Client: The target is UPF0250 protein THIAE_02405 from Piscirickettsiaceae: MTDNKYPTHTTAPNQPDTLIEFPCHFELKAMGQHCDEFVELVYQTTQKHAPDVSRDAIRLQASKNGKYVSVKITIYATHIQQIHGIYGELNTHPDVLWTL

The starting nanobody, numbered sequentially along its chain, is: DVQLVESGGGLVQPGGSLRLSCAASGFTSSINAMGWFRQAPGKEREFIGAIMLLFGVTFYAVSVKGRFTISRDNSKNTLYLQMNSLRPEDTAVYYCAAATRGTAKAELYQYWGQGTLVTVSS

Computed backbone of the complex, before any changes:
Amino acid sequence: MTDNKYPTHTTAPNQPDTLIEFPCHFELKAMGQHCDEFVELVYQTTQKHAPDVSRDAIRLQASKNGKYVSVKITIYATHIQQIHGIYGELNTHPDVLWTL
Amino acid sequence: DVQLVESGGGLVQPGGSLRLSCAASGFTSSINAMGWFRQAPGKEREFIGAIMLLFGVTFYAVSVKGRFTISRDNSKNTLYLQMNSLRPEDTAVYYCAAATRGTAKAELYQYWGQGTLVTVSS
């Protein structure tokens, strides 16, 4: 990353174009099997990239048949790299069905 | 109508670079991710990488991380895949795809392009 100034960082075509300014509160969501291990996976992955996140920021919603759970976690995000790190790990982990 | 059209495939030597384009149209507000997949003969489609459209967050398969980069232009109508340090193992048909969720699982992508062939050979 070559910028680091607010408001906007714009680079060559290989950079993501984002409309979100940092710092901000960012809500991530991940879907997987409805079990405590999956919830912990999402939390630990999030905490690795946003160390100050509290377990009180976790919100859960079970799927209609109860087999899956949506884990929502809100972080205080200060750099886009936190979001890249969290989503990079979650979306390449075999236990994660999808993210939003 | 959601349409995805890939271009930019071709023949390239090992160690070379190539940039693929995916022209996108007809997206609804429910489309939140675009990705690249590839398929070599006799193999299943392999996830390459994707971008979450809302925040521009990218993620990549381990096999290409550091060599391939996904980006979009300011119009947000075109997705790019910059492929560097190409190897014969990267030879495949490359597909652009779109989904309502971020995922590496091909079965969760609802819309697909026709593919563009990349051949890496001496």

Consultant: Every structure and binding outcome discussed here is a computational prediction, not a measurement.

Client: How does a candidate with M52Y and T58S in CDR2 fare?

Consultant: Computed binding goes down, so the starting design remains the incumbent. Binder Met52 rests against target Tyr87 and Leu100. Tyrosine keeps Tyr87 and hydrogen-bonds to target Thr99, but the binder shifts, and both this position and its Asn32 lose Leu100. Binder residue 58 only grazes target His84 either way. Neither substitution can be blamed alone.

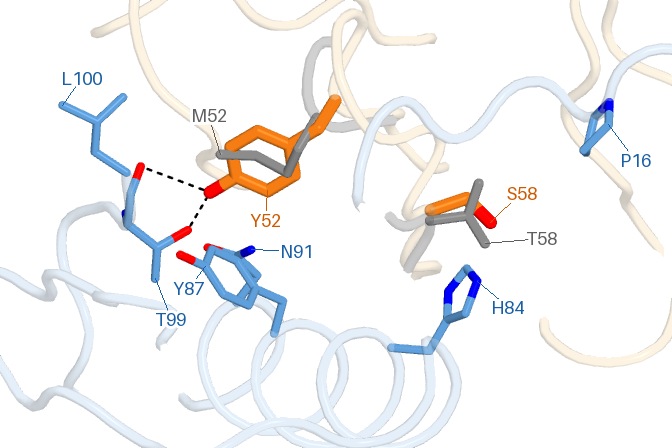
M52Y and T58S, with old side chains gray, new ones orange, and target residues including His84, Tyr87, Thr99 and Leu100 blue. Dashes in these pictures mark polar contacts in a single prediction; a bond that most other predictions lack is treated as absent in the text.

Client: What about M52D with G102M?

Consultant: Predicted binding is far weaker, with no reliable placement of the binder. In the incumbent, CDR3's Gly102 makes a backbone hydrogen bond with target Thr99. Added bulk might disturb that pairing, while aspartate would bring charge into Met52's largely nonpolar surroundings.

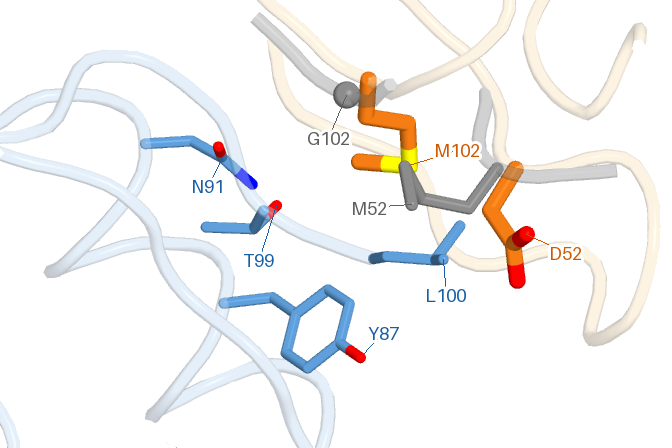
G102M and M52D with target Tyr87, Thr99 and Leu100.

Client: And N32Y with T58Q?

Consultant: The pair is predicted to impair binding severely. Asn32, in CDR1, originally leans on target Leu100, while binder Thr58 is peripheral. Tyrosine may be too large, but the modelled complex is too uncertain to say.

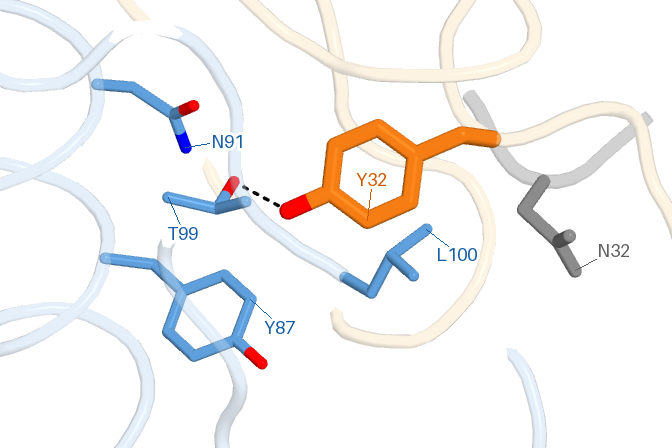
N32Y with target Tyr87, Thr99 and Leu100.

Client: What does L54R do?

Consultant: It is predicted to improve binding, and this candidate becomes the incumbent. Leu54 in CDR2 has no consistent partner, whereas arginine reaches target Thr11 and Gln15 and hydrogen-bonds to the backbone of Ala12. The binder repositions, and its framework Arg72 gains a salt bridge with target Asp17. A long polar side chain plausibly suits this mostly polar stretch.

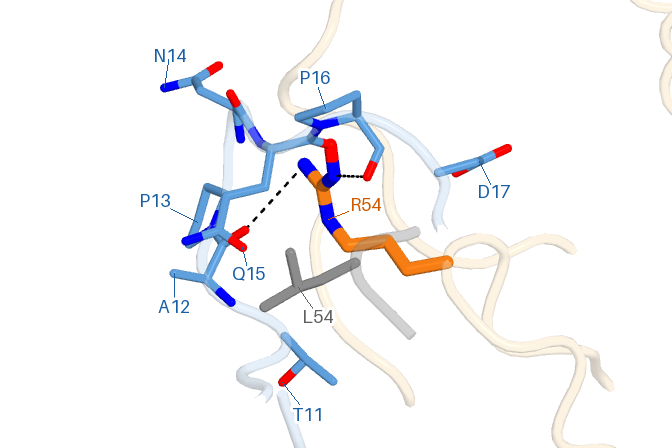
L54R with target Thr11, Ala12, Gln15 and Asp17.

Client: With Arg54 in place, what about F59N?

Consultant: Computed binding drops sharply. Phe59 in CDR2 lies against the target's helical Asn91 and Thr92, and with asparagine no dependable arrangement emerges. A small amide probably cannot replace the ring's broad surface.

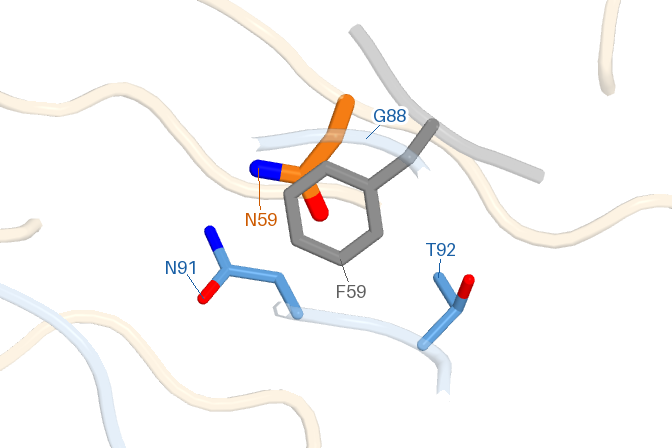
F59N with target Gly88, Asn91 and Thr92.

Client: And F59G at the same position?

Consultant: It is predicted to destabilize the complex greatly. Glycine merely brushes target Gly88 and Thr92, and the binder moves. Its Val57 gains contact with target Tyr87, apparently too little to make up for the missing ring.

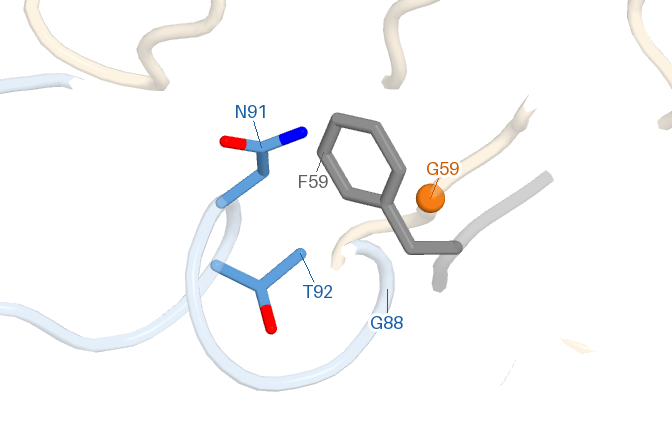
F59G with target Gly88, Asn91 and Thr92.

Client: How do S29I and A104T fare together?

Consultant: Predicted binding is much stronger, and both substitutions join Arg54 in the incumbent. Binder Ser29 hydrogen-bonds to target Asn14, whereas isoleucine only skims Ala12. Residue 104 in CDR3 hardly meets target Asn91 before or after. Elsewhere, binder Phe55 gains a hydrogen bond from its backbone to target His84 and binder Val57 settles against Tyr87, while binder Lys105 loosens from target Pro94 and Leu97. The substituted residues' own contacts don't explain the gain.

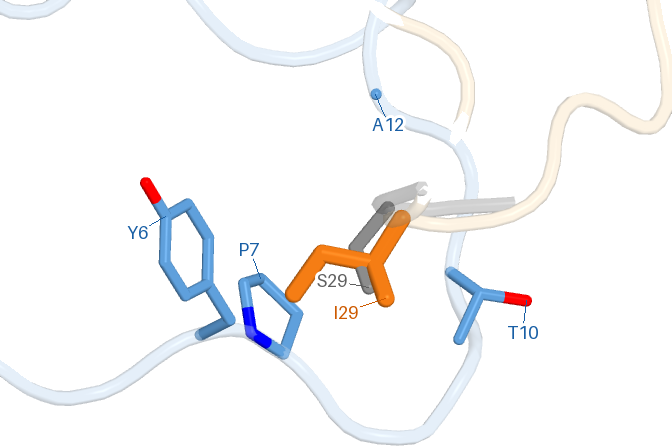
S29I with target Tyr6, Pro7, Thr10 and Ala12, the old binder superimposed on the new pose.

Client: What happens with R101M?

Consultant: Computed binding goes down steeply. Arg101 in CDR3 spans target Trp98 and Leu100; methionine retains only Trp98, and the binder shifts. Arginine's length and flat charged tip may cover this strand in a way that hydrophobicity alone cannot.

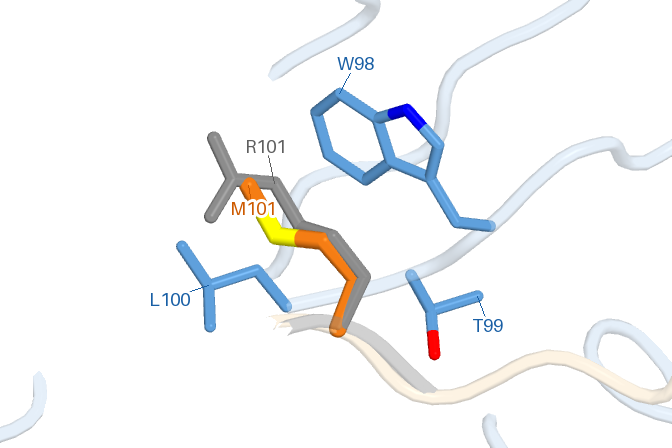
R101M with target Trp98, Thr99 and Leu100, the old binder superimposed on the new pose.

Client: What about I29Y?

Consultant: Predicted binding is about the same, so the incumbent stays. Isoleucine's faint contact with target Ala12 gives way to a tyrosine with no lasting partner, suggesting this CDR1 position contributes little.

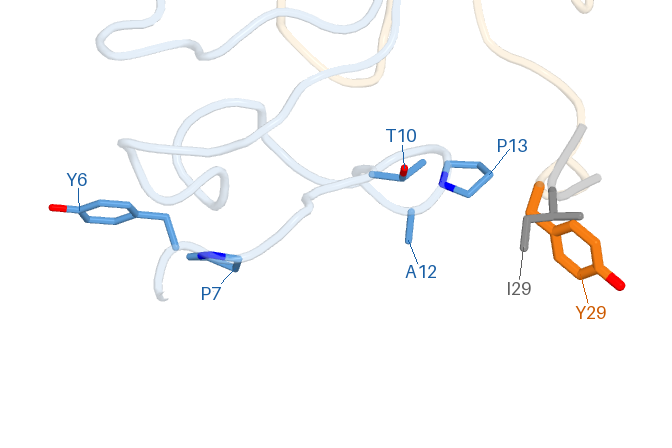
I29Y with target Thr10, Ala12 and Pro13.

Client: And I29S, which restores the serine?

Consultant: Computed binding is essentially unchanged, and the incumbent keeps Ile29. Serine loses the light touch on target Ala12 without recovering its bonds to Asn14. This candidate differs from the previous incumbent only by A104T, so that substitution appears responsible for the earlier gain, perhaps by shaping CDR3.

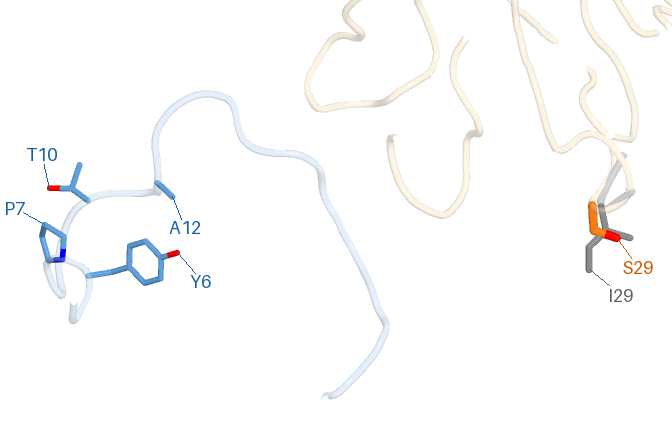
I29S with target Tyr6, Pro7, Thr10 and Ala12.

Client: What comes of T28W with I31L?

Consultant: They are predicted to diminish binding. Neither original CDR1 residue consistently engages the target. Tryptophan reaches target Pro13, leucine stays unengaged, and the binder moves. The new contact may cost a better overall fit, though either substitution could be responsible.

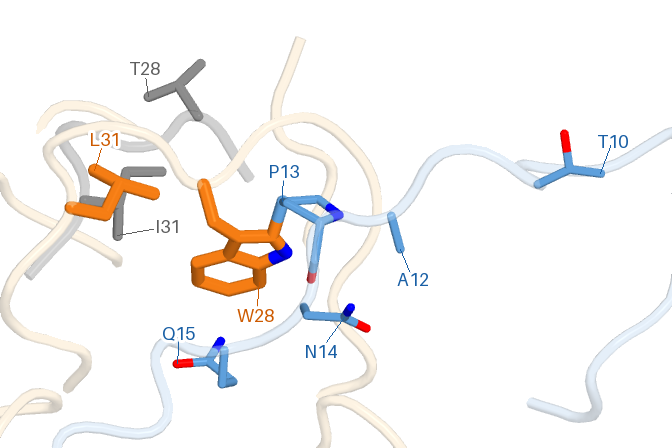
T28W and I31L with target Ala12, Pro13 and Asn14.

Client: How about T103P and K105Q in CDR3?

Consultant: Predicted binding is far weaker. Binder Thr103 hydrogen-bonds to the backbone of target Leu97 and sits against Trp98, while binder Lys105 only grazes Pro94 and Leu97. The candidate cannot be placed reliably. Proline lacks threonine's hydroxyl and constrains the backbone, a plausible cause that this pair doesn't isolate.

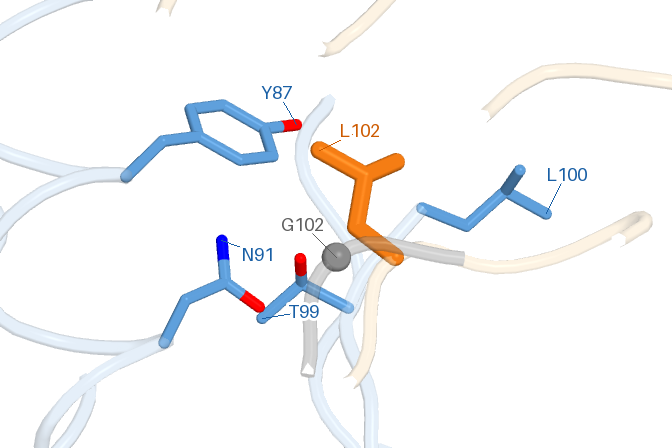
T103P and K105Q with target Pro94, Leu97 and Trp98.

Client: Before going on, what about G102L, which precedes that pair in the series and is made on the same incumbent?

Consultant: It is predicted to impair binding greatly. Leucine keeps glycine's backbone hydrogen bond with target Thr99 and adds side-chain contact there, while binder Lys105 regains target Leu97. The contacts alone don't explain the loss, but the binder shifts, so the bulk may strain the fit.

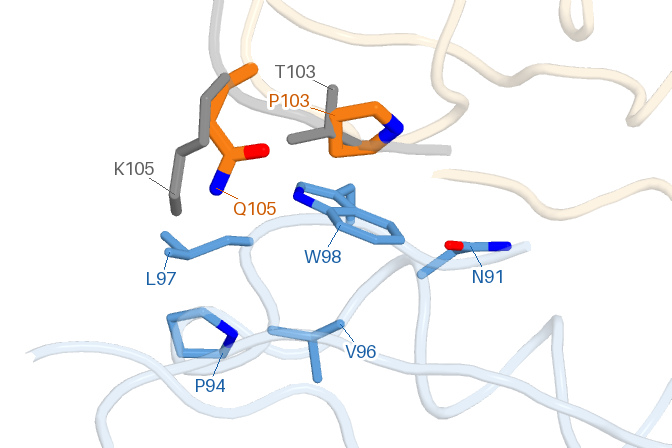
T103P and K105Q with target Asn91, Val96 and Trp98.

Client: What about I29S with M52Q?

Consultant: Computed binding falls a long way. Glutamine keeps Met52's contact with target Tyr87 and hydrogen-bonds to Asn91 and Thr99, but both it and binder Asn32 lose target Leu100. Since I29S alone is neutral, M52Q is the likely cause: polar bonds seem a poor exchange for methionine's nonpolar fit.

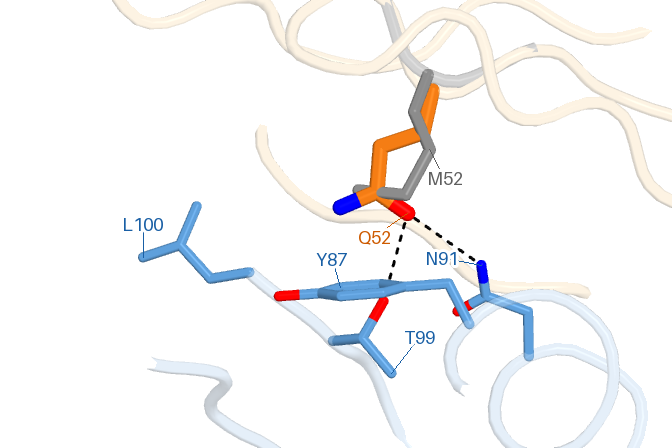
M52Q with target Tyr87, Asn91, Thr99 and Leu100, the old binder superimposed on the new pose.

Client: And L53K with T103M?

Consultant: This is predicted to destabilize the complex severely, leaving no trustworthy arrangement. Binder Leu53 has no regular partner, whereas methionine cannot reproduce the hydroxyl chemistry of Thr103 beside target Leu97. That may explain it, though lysine could also disturb CDR2.

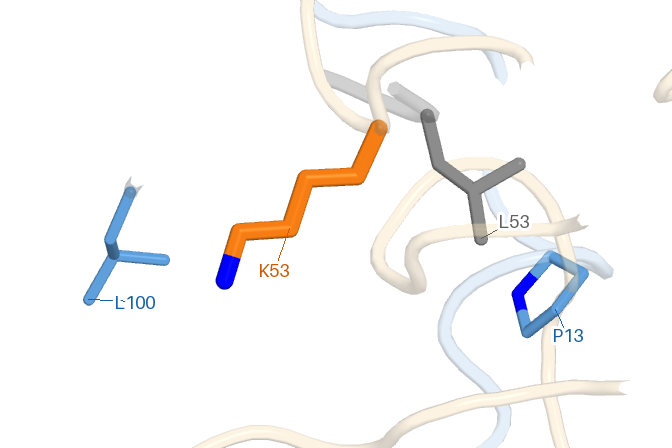
L53K with target Pro13 and Leu100, the variant superimposed on the earlier design's pose.

Client: How does M52Q fare alongside T100G?

Consultant: Predicted binding is weaker. Glutamine again trades target Leu100 for hydrogen bonds to Asn91 and Thr99, and the binder shifts. Binder residue 100 only skims target Leu100 as either threonine or glycine. The contacts leave unclear why this loss is milder.

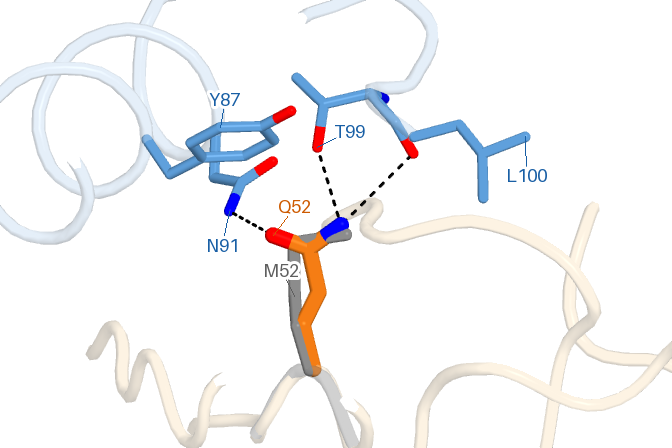
M52Q with target Tyr87, Asn91, Thr99 and Leu100, the old binder overlaid on the new pose.

Client: What about R54K with F59P?

Consultant: Computed binding goes down sharply. In the incumbent, Arg54 now only brushes target Thr18 and Leu100; lysine makes backbone hydrogen bonds with Asp17 and Thr18. Proline keeps Phe59's contact with target Asn91 but loses Thr92. The binder reorients, bringing its Ile51 and Ile70 to target Asn14, while its Met52 swaps Tyr87 for Asn91 and its Asn32 loses Leu100. Removing the ring is a likely contributor, given the other substitutions at 59.

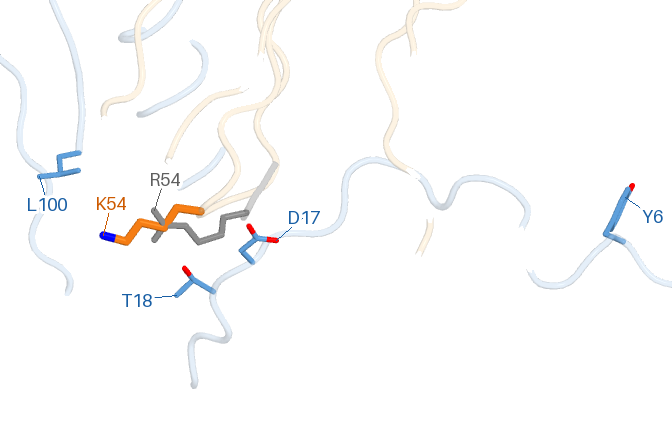
R54K with target Tyr6, Asp17, Thr18 and Leu100.

Client: Which candidate ranks best overall?

Consultant: The one carrying S29I, L54R and A104T, with predicted binding far stronger than the start's and a confidently modelled interface: DVQLVESGGGLVQPGGSLRLSCAASGFTISINAMGWFRQAPGKEREFIGAIMLRFGVTFYAVSVKGRFTISRDNSKNTLYLQMNSLRPEDTAVYYCAAATRGTTKAELYQYWGQGTLVTVSS

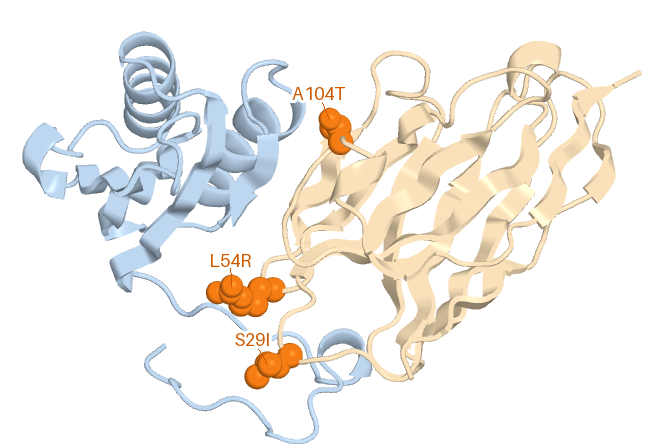
The whole final complex, with the target pale blue, the binder pale orange and side chains differing from the start as orange spheres.

Client: So what does this target want from a binder?

Consultant: The predictions favor nonpolar CDR2 side chains: Met52 against target Tyr87 and Leu100, Phe55 against Ile20, Phe26 and Ile83, Val57 against His84 and Tyr87, and Phe59 against Asn91 and Thr92. Along the target's strand, they favor a long Arg101 across Trp98 and Leu100, a tiny Gly102 paired with Thr99, and a hydrogen-bonding Thr103 at Leu97, supported by binder Asn32 and Leu108. Binder Arg72 pairs with target Asp17. Arg54 and Thr104 are favored despite little direct contact in the final model, while position 29 tolerates variety.

They disfavor polar replacements for Met52, removing Phe59's ring, methionine at 101, bulk at 102 and probably replacing Thr103. Extra contacts are no assurance of stronger predicted binding when they disturb this arrangement.